The target is the HMA domain-containing protein from Calidithermus.

Target sequence: MSALSRIKRIIVTLSGPNLKAAQLERLRAELEALPGVIGAFISAQTEMAHVVFDSERIKWAQIQKRLEEAGLEVKTLGLGGEHLDPLRAQGA

Starting antibody Fv, numbered sequentially along each chain: VH: QVQLVESGGGVVQPGRSLRLSCAASGFTFSDYAMHWVRQAPGKGLEWVAVIDYDGSNKYYTDSVKGRFTISRDNSKNTLYLQMNTLRAEDTAVYYCARDLGDEGEYDLYGMDVWGKGTTVTVSS VL: DIQMTQSPSSLSASVGDRVTITCRASQSIYKFLNWYQQKPGKAPKLLIYAARSLQSGVPSRFSGSGSGTDFTLTISSLQPEDFATYYCQQDLLIPPTFGGGTKVEIK

The predicted pose of the binder on its target:
């Protein structure tokens, strides 16, 4: 597996009571500080996050947990139903 | 065979509305995110909108926000684009496209199946 | 929005030539770059996704390379059916954006 095949990007819709731009910028920086996160892009205007990560160093569940700990509800922009959802494949 | 067929294009005056349809067949439509992409005469491709598999998330290019609405009816295997307040710059061939989808993986990955396109001409 | 700059805007080449088309992103898009082929009067066709992955049914003479900001589509031995316009497209961020296209004409 090439180094590029390990790089994953997940796009999520965010909702929650604290969608202020300054709070989201702090969260963005905290996500980028996680070992294995390569880049994070969060916008209050679009209510989306795009997170790029090394799937051998960090799992999406860990990134999602950090977003949820910040008080955000996370919904992945999916390509298919529940059987194609990567979060379901990772378990609870 | 996997197929997308657009319809509903036509010639309309500025300020009018059109509704485009995209009929899907040969695959499980409700498993896929869907896009609209347009191409003005003699110009390049411009992404217009995307809707996720169950219709709960919708996103638009800035020039159509507030005027266009993407929607889907999974029971009819049909994607829609409601285009209101049409302008001359909306003149284009409109394509519907299926997102590639990575088996058991993630989000958006490119558009692997395209319809034949339907032409919208906005002129006075 | 991420701007995609594609070059050249057009080129002419002979059958059998090696053809190289480049695409540059205004910021790093990692590997999230797709290539499409569009023949006159037809819908676009996906050739390459994730910078380097060849779509099923696409001839092996097509290859993609690059990561970050600079990407290349290569046709190793141009065939008559490769007369078309080629577009790159980033899908790192919504809105996805296309390059301006490269028209390839066969001499």
């Amino acid at each position: 597996m090439s180094a590029l095949s390990r790089i994953k990007r997940i796009i999520v819709t965010l909702s929650g009571p604290n969608l202020k731009a300054a709070q989201l910028e702090r969260l963005r920086a905290e996500l980028e500080a996680l070992p294995g996160v390569i880049g994070a892009f969060i916008s209050a205007q679009t209510e989306m996050a795009h997170v790029v990560f090394d799937s051998e160093r960090i799992k999406w569940a860990q990134i999602q947990k950090r977003l949820e700990e910040a008080g955000l509800e996370v919904k992945t922009l999916g390509l298919g139903g529940e059987h194609l959802d990567p979060l379901r494949a990772q378990g609870a | 065979q996997v197929q997308l067929v657009e319809s509903g294009g036509g010639v309309v005056q500025p300020g009018r509305s059109l509704r485009l349809s995209c009929a899907a067949s040969g695959f499980t439509f409700s498993d896929y995110a869907m896009h609209w992409v347009r191409q003005a005469p003699g110009k390049g491709l411009e992404w217009v909108a995307v809707i996720d598999y169950d219709g709960s998330n919708k996103y638009y290019t800035d020039s159509v926000k507030g005027r266009f609405t993407i929607s889907r009816d999974n029971s009819k295997n049909t994607l829609y684009l409601q285009m209101n307040t049409l302008r001359a710059e909306d003149t284009a061939v409109y394509y519907c496209a299926r997102d590639l989808g990575d088996e058991g993986e993630y989000d958006l990955y490119g558009m692997d199946v395209w319809g034949k396109g339907t032409t919208v001409t906005v002129s006075s | 929005d991420i701007q995609m700059t594609q070059s050249p805007s057009s080129l002419s080449a002979s059958v059998g030539d090696r053809v190289t088309i480049t695409c540059r992103a205004s910021q790093s898009i990692y590997k999230f770059l797709n290539w499409y082929q569009q023949k006159p009067g037809k819908a676009p066709k996906l050739l390459i996704y994730a910078a380097r992955s060849l779509q099923s049914g696409v001839p092996s003479r097509f290859s993609g390379s690059g990561s970050g900001t600079d990407f290349t589509l290569t046709i190793s031995s141009l065939q008559p059916e490769d007369f078309a316009t080629y577009y790159c497209q980033q899908d790192l961020l919504i809105p996805p954006t296309f390059g301006g296209g490269t028209k390839v004409e066969i001499k």

All structures and binding outcomes described here are computed predictions, not experimental measurements.

## Round 1: Heavy-chain 52, 57 and 107

With heavy-chain D52L, N57D and D107E, predicted affinity decreases sharply relative to the template, the best design so far. In the template, Asp52 rests on target Leu77, Asn57 hydrogen-bonds to target Thr13, and CDR-H3 Asp107 forms a salt bridge with target Arg9. The variant cannot be placed reliably, so the cause is unresolved.

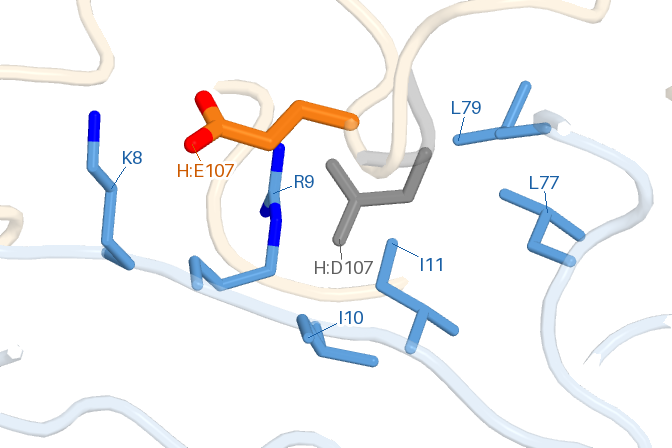
Heavy-chain D107E near target Arg9, Ile10 and Ile11, with the old side chain gray, the new one orange and target residues blue. Dashes in these pictures mark polar contacts in a single prediction; the text follows the consensus of the predictions, so the two can differ.

## Round 2: Heavy-chain 33 and 59

Heavy-chain A33I and Y59H come out ahead in the prediction. In a shifted pose, CDR-H1 Ile33 packs against target Gly78, which alanine only grazed; a larger aliphatic group may fill the space beside this glycine. CDR-H2 His59 keeps the tyrosine's contact with target Met48 but loses Thr13 and Leu77. Both substitutions enter the template.

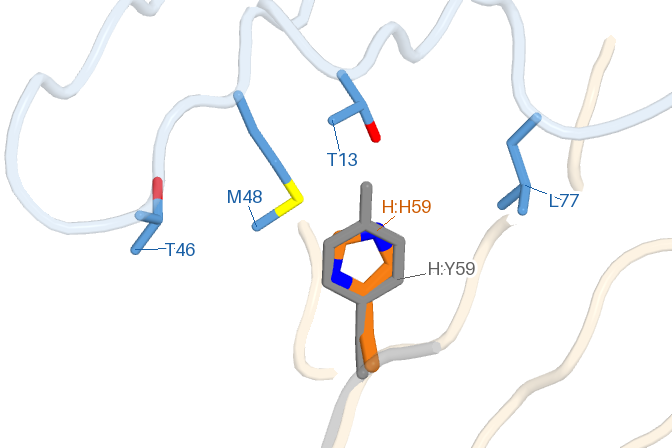
Heavy-chain Y59H beside target Thr13, Met48 and Leu77.

## Round 3: Heavy-chain 102, light-chain 92

Combining heavy-chain D102N with light-chain L92G is expected to give a much weaker binder. Asp102 has no persistent contact, whereas CDR-L3 Leu92 packs against target Phe41 and hydrogen-bonds to Arg9 through its backbone. No dependable pose emerges, although glycine necessarily removes that hydrophobic side chain.

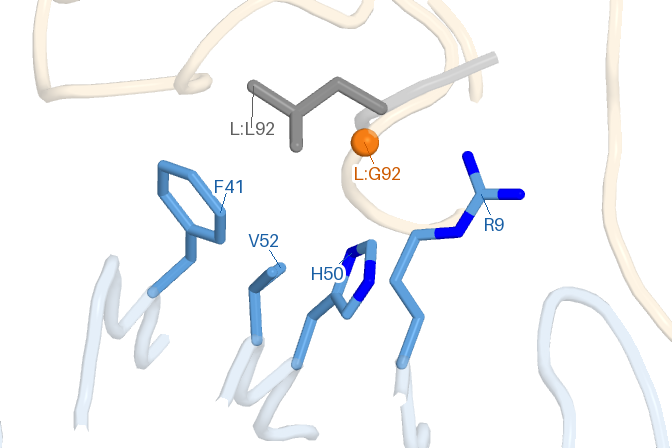
Light-chain L92G with target Arg9 and Phe41.

## Round 4: Heavy-chain 52, 59 and 104

Predicted affinity decreases with heavy-chain D52W, H59Y and G104D. Trp52 gains packing on target Ile11 and Leu77, Tyr59 recovers the Thr13 hydrogen bond, and Asp104 pairs with target Lys8. However, the pose moves, separating heavy-chain Ile33 from target Gly78 and light-chain Ile94 from target Ile11. These losses may outweigh the gains.

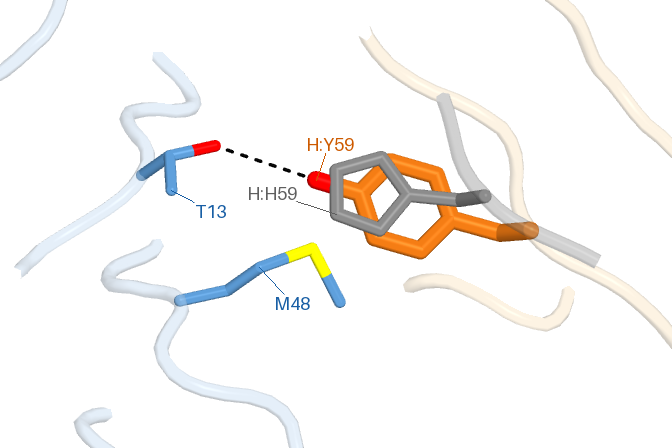
Heavy-chain H59Y with target Thr13 and Met48.

## Round 5: Heavy-chain 53 and 56, light-chain 93

Heavy-chain Y53S and S56P, with light-chain L93F, fall far behind in the prediction and yield no trustworthy pose. Serine removes the ring lying on target Gly78 and Leu79, proline removes the hydroxyl bonded to target Lys75, and phenylalanine adds bulk against target Phe41 and His50. Any of these could contribute.

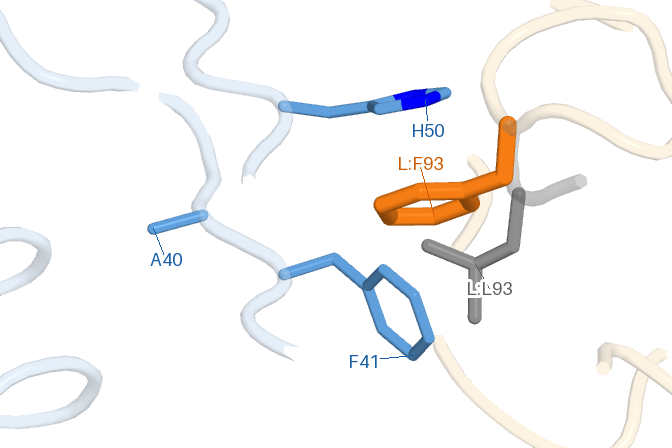
Light-chain L93F beside target Phe41 and His50.

## Round 6: Heavy-chain 53 and 106

The variant carrying heavy-chain Y53T and Y106F is expected to be a weaker binder. Thr53 only brushes target Gly78 and Leu79, while either ring at 106 is marginal to the interface in this pose. Lost aromatic packing at 53 is the likelier explanation, consistent with round 5.

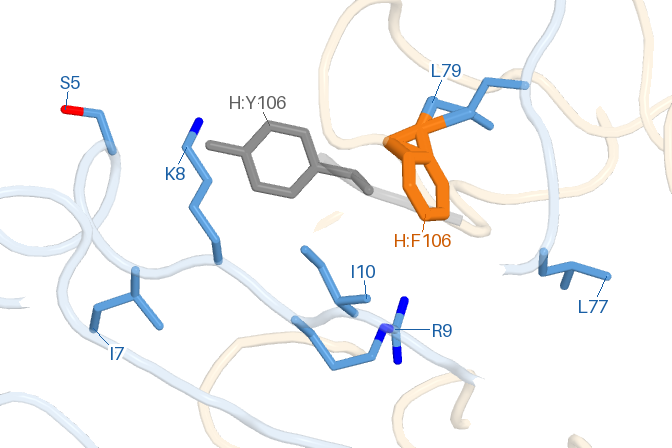
Heavy-chain Y106F near target Arg9 and Ile10.

## Round 7: Heavy-chain 99, 104 and 107

Predicted affinity increases with heavy-chain D99I, G104D and D107E, all in CDR-H3. Ile99, like the aspartate, makes no lasting contact. The pose shifts: Asp104 reaches target Pro86, and Glu107 forms a salt bridge with target Lys8, where the shorter aspartate had only glancing contacts. Heavy-chain Tyr53 and Glu103 also gain target Leu84.

All three substitutions are carried forward. G104D and D107E each appeared earlier in an unfavorable combination, so their value may depend on context.

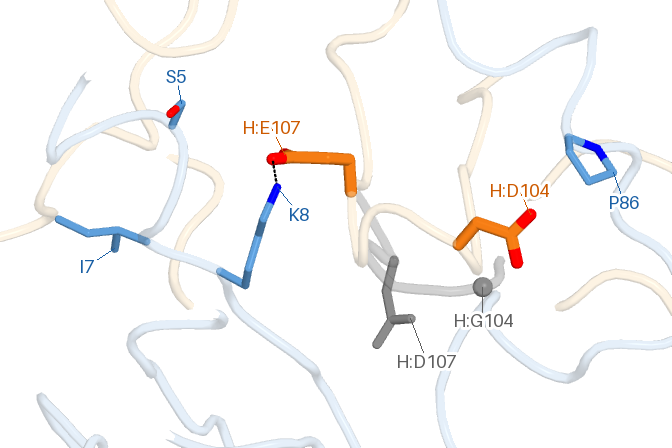
Heavy-chain D107E and G104D with target Lys8 and Pro86, the old binder laid onto the new pose.

## Round 8: Heavy-chain 33 and 106, light-chain 52

Heavy-chain I33F and Y106R, together with light-chain R52I, come out far behind in the prediction. Tyr106 now packs against target Lys8, Ile10, Phe53 and Trp60, a largely hydrophobic patch that arginine scarcely engages. Light-chain Ile52 loosens the contact with target Leu4. Phe33 adds target Leu77, but heavy-chain Tyr53 loses Gly78 and Leu84.

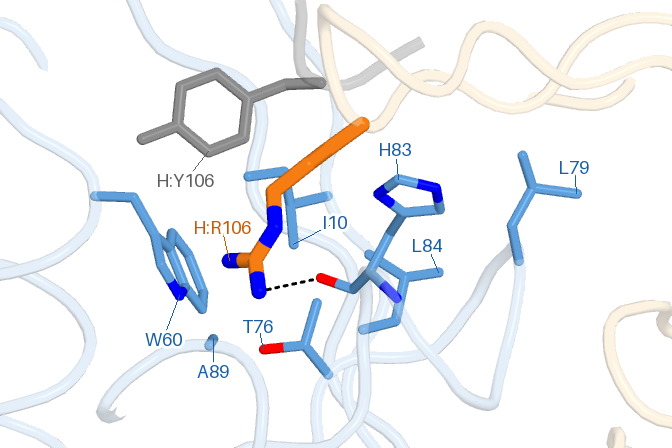
Heavy-chain Y106R near target Ile10 and Trp60.

## Round 9: Heavy-chain 31 and 108, light-chain 96

Heavy-chain D31R and L108T with light-chain P96Y are expected to make a stronger binder. Arg31 exchanges a salt bridge to target Arg88 for a backbone hydrogen bond with Gly81 and packing on Leu84. Thr108 loses the backbone bond to target Arg9, while Tyr96 newly packs on target Ile11.

In the shifted pose, heavy-chain Tyr32 and Tyr53 gain target Gly81 and Gly80, respectively. A closer fit to this glycine-rich loop may compensate for lost salt bridges. The three substitutions join the template.

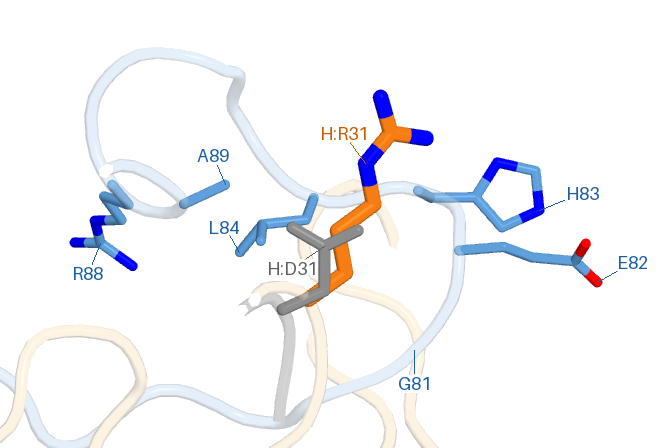
Heavy-chain D31R with target Gly81, Leu84 and Arg88.

## Round 10: Heavy-chain 55 and 106, light-chain 92

A large decrease in predicted affinity follows heavy-chain G55D and Y106H with light-chain L92F. Position 55 stays out of contact, while His106 and Phe92 keep their partners and add target Leu79 and Val52, respectively. These local contacts do not explain the result, but heavy-chain Tyr32, Tyr53 and Glu103 all lose packing on the target's glycine-rich loop.

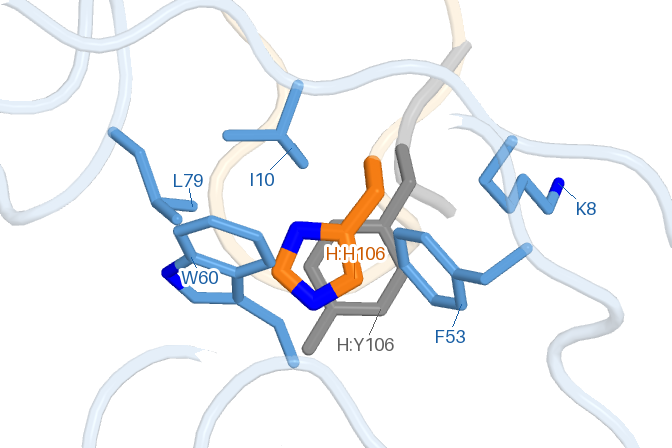
Heavy-chain Y106H among target Lys8, Ile10, Phe53 and Trp60.

## Round 11: Heavy-chain 32 and 101, light-chain 96

Heavy-chain Y32F and G101Y, plus light-chain Y96K, come out behind in the prediction. Phe32 loses target Gly81, and Tyr101 trades glycine's backbone bond with target Gly80 for packing on Gly78. Lys96 gives up target Ile11 and brings a positive charge near Arg9, which is probably repulsive.

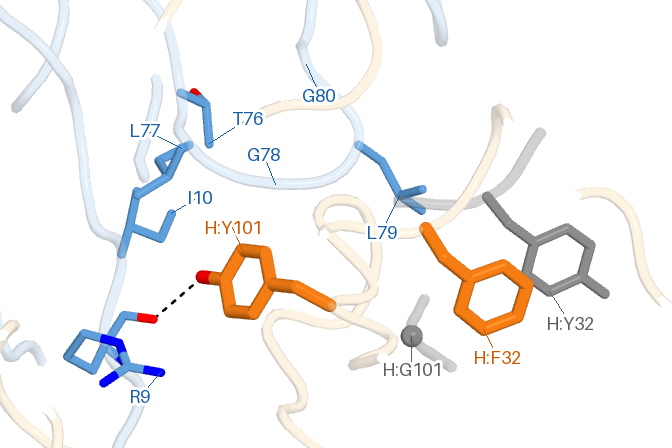
Heavy-chain G101Y and Y32F near target Gly78 and Gly80.

## Round 12: Heavy-chain 52, 59 and 103

With heavy-chain D52W, H59Y and E103S, the design is expected to be a far weaker binder. Trp52 keeps target Leu77 but loses aspartate's hydrogen bond to the Gly78 backbone. Tyr59 bonds to target Thr46 instead of Thr13, which His59 reaches in this template. Ser103, perhaps too short, loses glutamate's bond to the target Leu79 backbone.

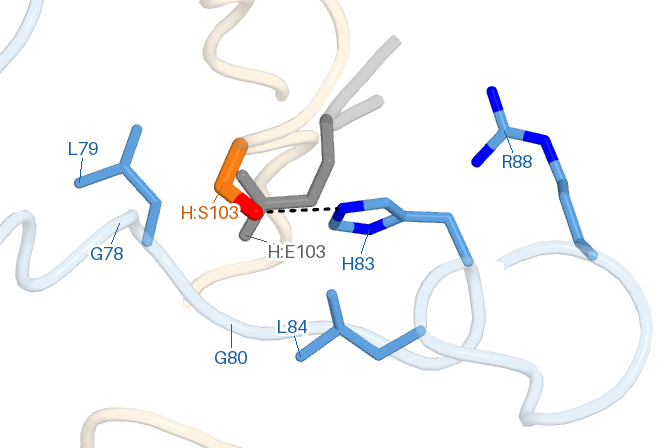
Heavy-chain E103S beside target Gly78 and Leu79.

## Round 13: Heavy-chain 106, light-chain 30 and 92

Predicted affinity drops steeply with heavy-chain Y106F and light-chain Y30F and L92Y. Hydroxyls disappear from Tyr106, on the target's Phe53 and Trp60 patch, and from Tyr30, against target Ile38 and Val52, while position 92 grows beside target Phe41. Without a reliable pose, these conservative-looking changes cannot be interpreted structurally.

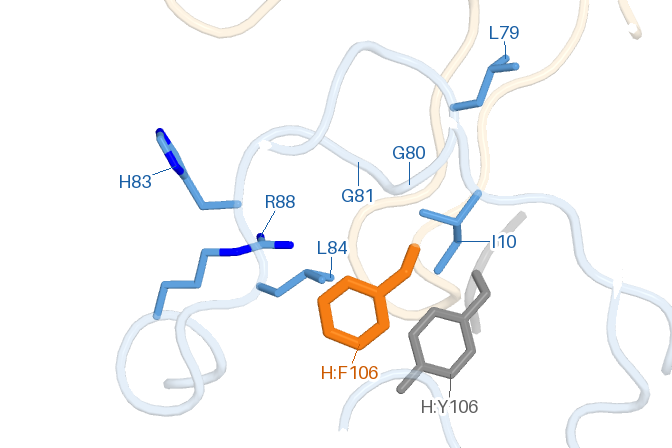
Heavy-chain Y106F with target Ile10 and Leu79.

## Round 14: Heavy-chain 101, 103 and 108

Heavy-chain G101P, E103S and T108A leave the design far behind in the prediction. Pro101, which lacks an amide hydrogen, loses the backbone bond with target Gly80 and meets Arg88 instead. Ser103 detaches from target Gly78 and Leu79, and position 108 remains peripheral. As in rounds 11 and 12, a looser hold on the loop is a plausible cause.

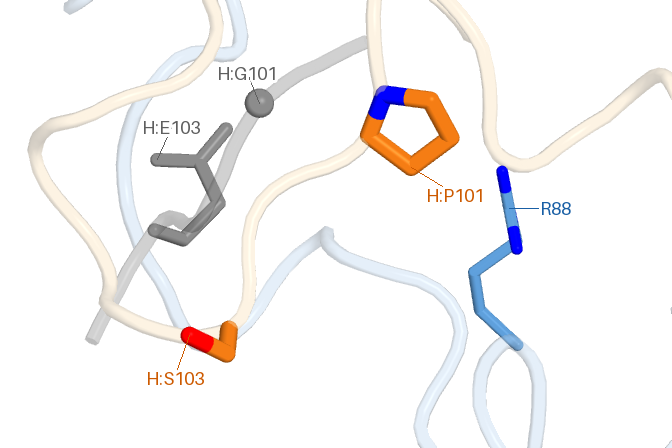
Heavy-chain E103S and G101P with target Arg88, the old binder laid onto the new pose.

## Round 15: Heavy-chain 59, 107 and 108

Restoring three starting residues through heavy-chain H59Y, E107D and T108L greatly decreases predicted affinity. Tyr59 adds target Leu77, Asp107 keeps the Lys8 salt bridge, and Leu108 regains its backbone bond to target Arg9. The cost may lie elsewhere, since the shifted pose pulls heavy-chain Glu103 off target Gly78 and Leu79.

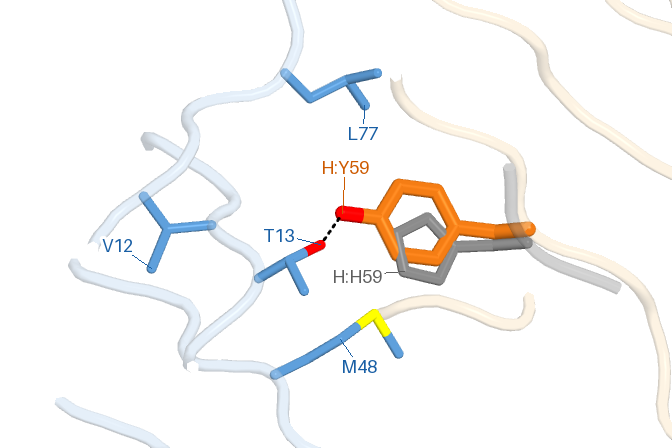
Heavy-chain H59Y with target Thr13, Met48 and Leu77.

## Round 16: Heavy-chain 55 and 59, light-chain 92

A much weaker binder is expected from heavy-chain G55T and H59L with light-chain L92N. Position 55 still has no steady partner. Leu59 retains target Met48 but cannot hydrogen-bond to Thr13, and polar Asn92 gives up leucine's packing on target Arg9 and Phe41. Heavy-chain Tyr32 and Asp52 also release the target loop.

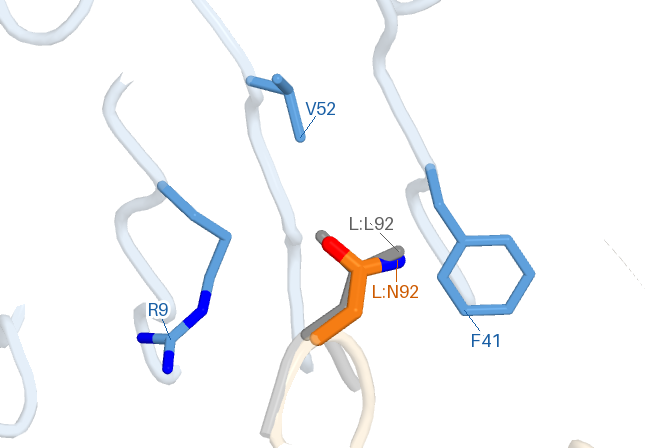
Light-chain L92N near target Arg9, Phe41 and Val52.

## Round 17: Heavy-chain 54, light-chain 93 and 94

Heavy-chain D54Y with light-chain L93P and I94F comes out far behind in the prediction. Tyr54 merely skims target Lys75 and Asp85. Pro93 loses leucine's packing on target Phe41 and His50, while Phe94 keeps Met48 but loses Ile11 and the backbone bond to His50. Branched aliphatic residues appear to fit these strands better.

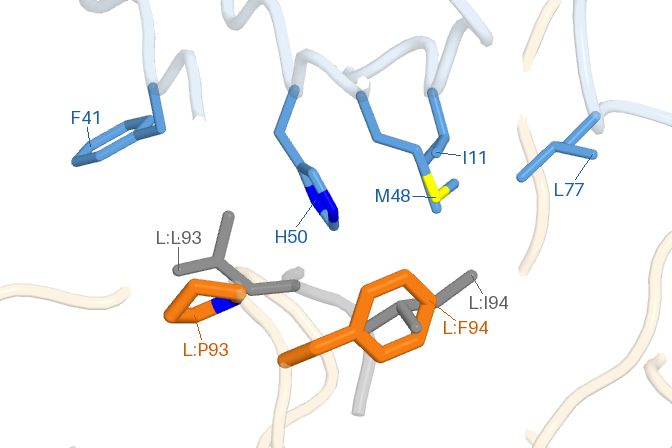
Light-chain I94F and L93P with target Ile11, Phe41, Met48 and His50.

## Round 18: Heavy-chain 32, light-chain 31 and 92

Predicted affinity decreases greatly with heavy-chain Y32V and light-chain K31P and L92A, and the pose is uncertain. Valine removes the ring on target Gly81, and alanine shortens the side chain facing target Phe41. Proline cannot reproduce lysine's hydrogen bonds to the backbone of target Leu4 and Ile7.

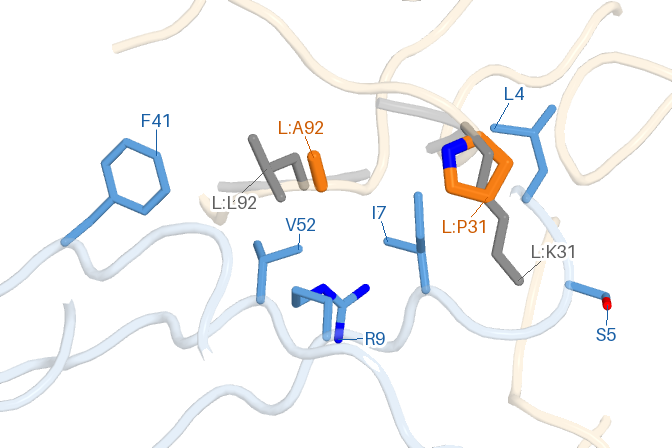
Light-chain L92A and K31P with target Leu4, Ile7 and Phe41, the variant laid onto the earlier design's pose.

## What the predictions favor

The round 9 design is the best overall and is expected to be a much stronger binder than the starting antibody. It carries heavy-chain D31R, A33I, Y59H, D99I, G104D, D107E and L108T, and light-chain P96Y.

Its sequence is: VH: QVQLVESGGGVVQPGRSLRLSCAASGFTFSRYIMHWVRQAPGKGLEWVAVIDYDGSNKHYTDSVKGRFTISRDNSKNTLYLQMNTLRAEDTAVYYCARILGDEDEYETYGMDVWGKGTTVTVSS VL: DIQMTQSPSSLSASVGDRVTITCRASQSIYKFLNWYQQKPGKAPKLLIYAARSLQSGVPSRFSGSGSGTDFTLTISSLQPEDFATYYCQQDLLIPYTFGGGTKVEIK

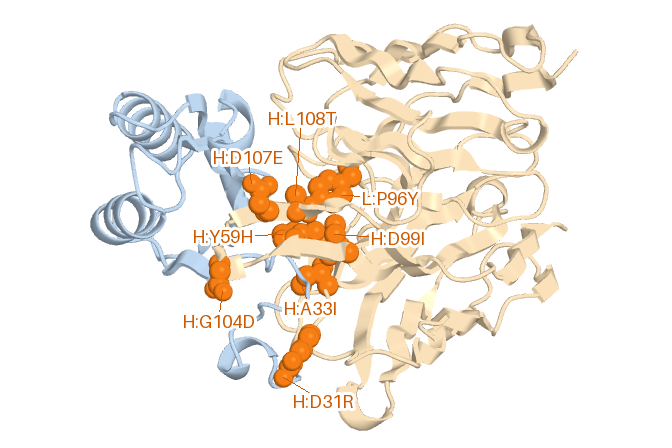
The final complex, with the target pale blue, the binder pale orange and side chains that differ from the start as orange spheres.

Because substitutions always came in groups, individual preferences remain inferences. The predictions favor a close fit to the target loop from Leu77 to Gly81: packing from heavy-chain Tyr32, Ile33 and Tyr53, hydrogen bonds to its backbone from Asp52 and Glu103, and glycine at 101. Elsewhere on the heavy chain, they favor histidine at 59 beside target Thr13 and Met48, tyrosine at 106 against Phe53 and Trp60, and glutamate at 107 opposite Lys8.

On the light chain, they favor aliphatic Leu92, Leu93 and Ile94 with aromatic Tyr96 over target Ile11, Phe41, Met48 and His50, and a hydrogen-bond donor at 31. Changes to avoid include replacing light-chain Leu92, placing positive charge near target Arg9, introducing proline at contact positions, and gaining local contacts at the expense of the glycine-rich loop.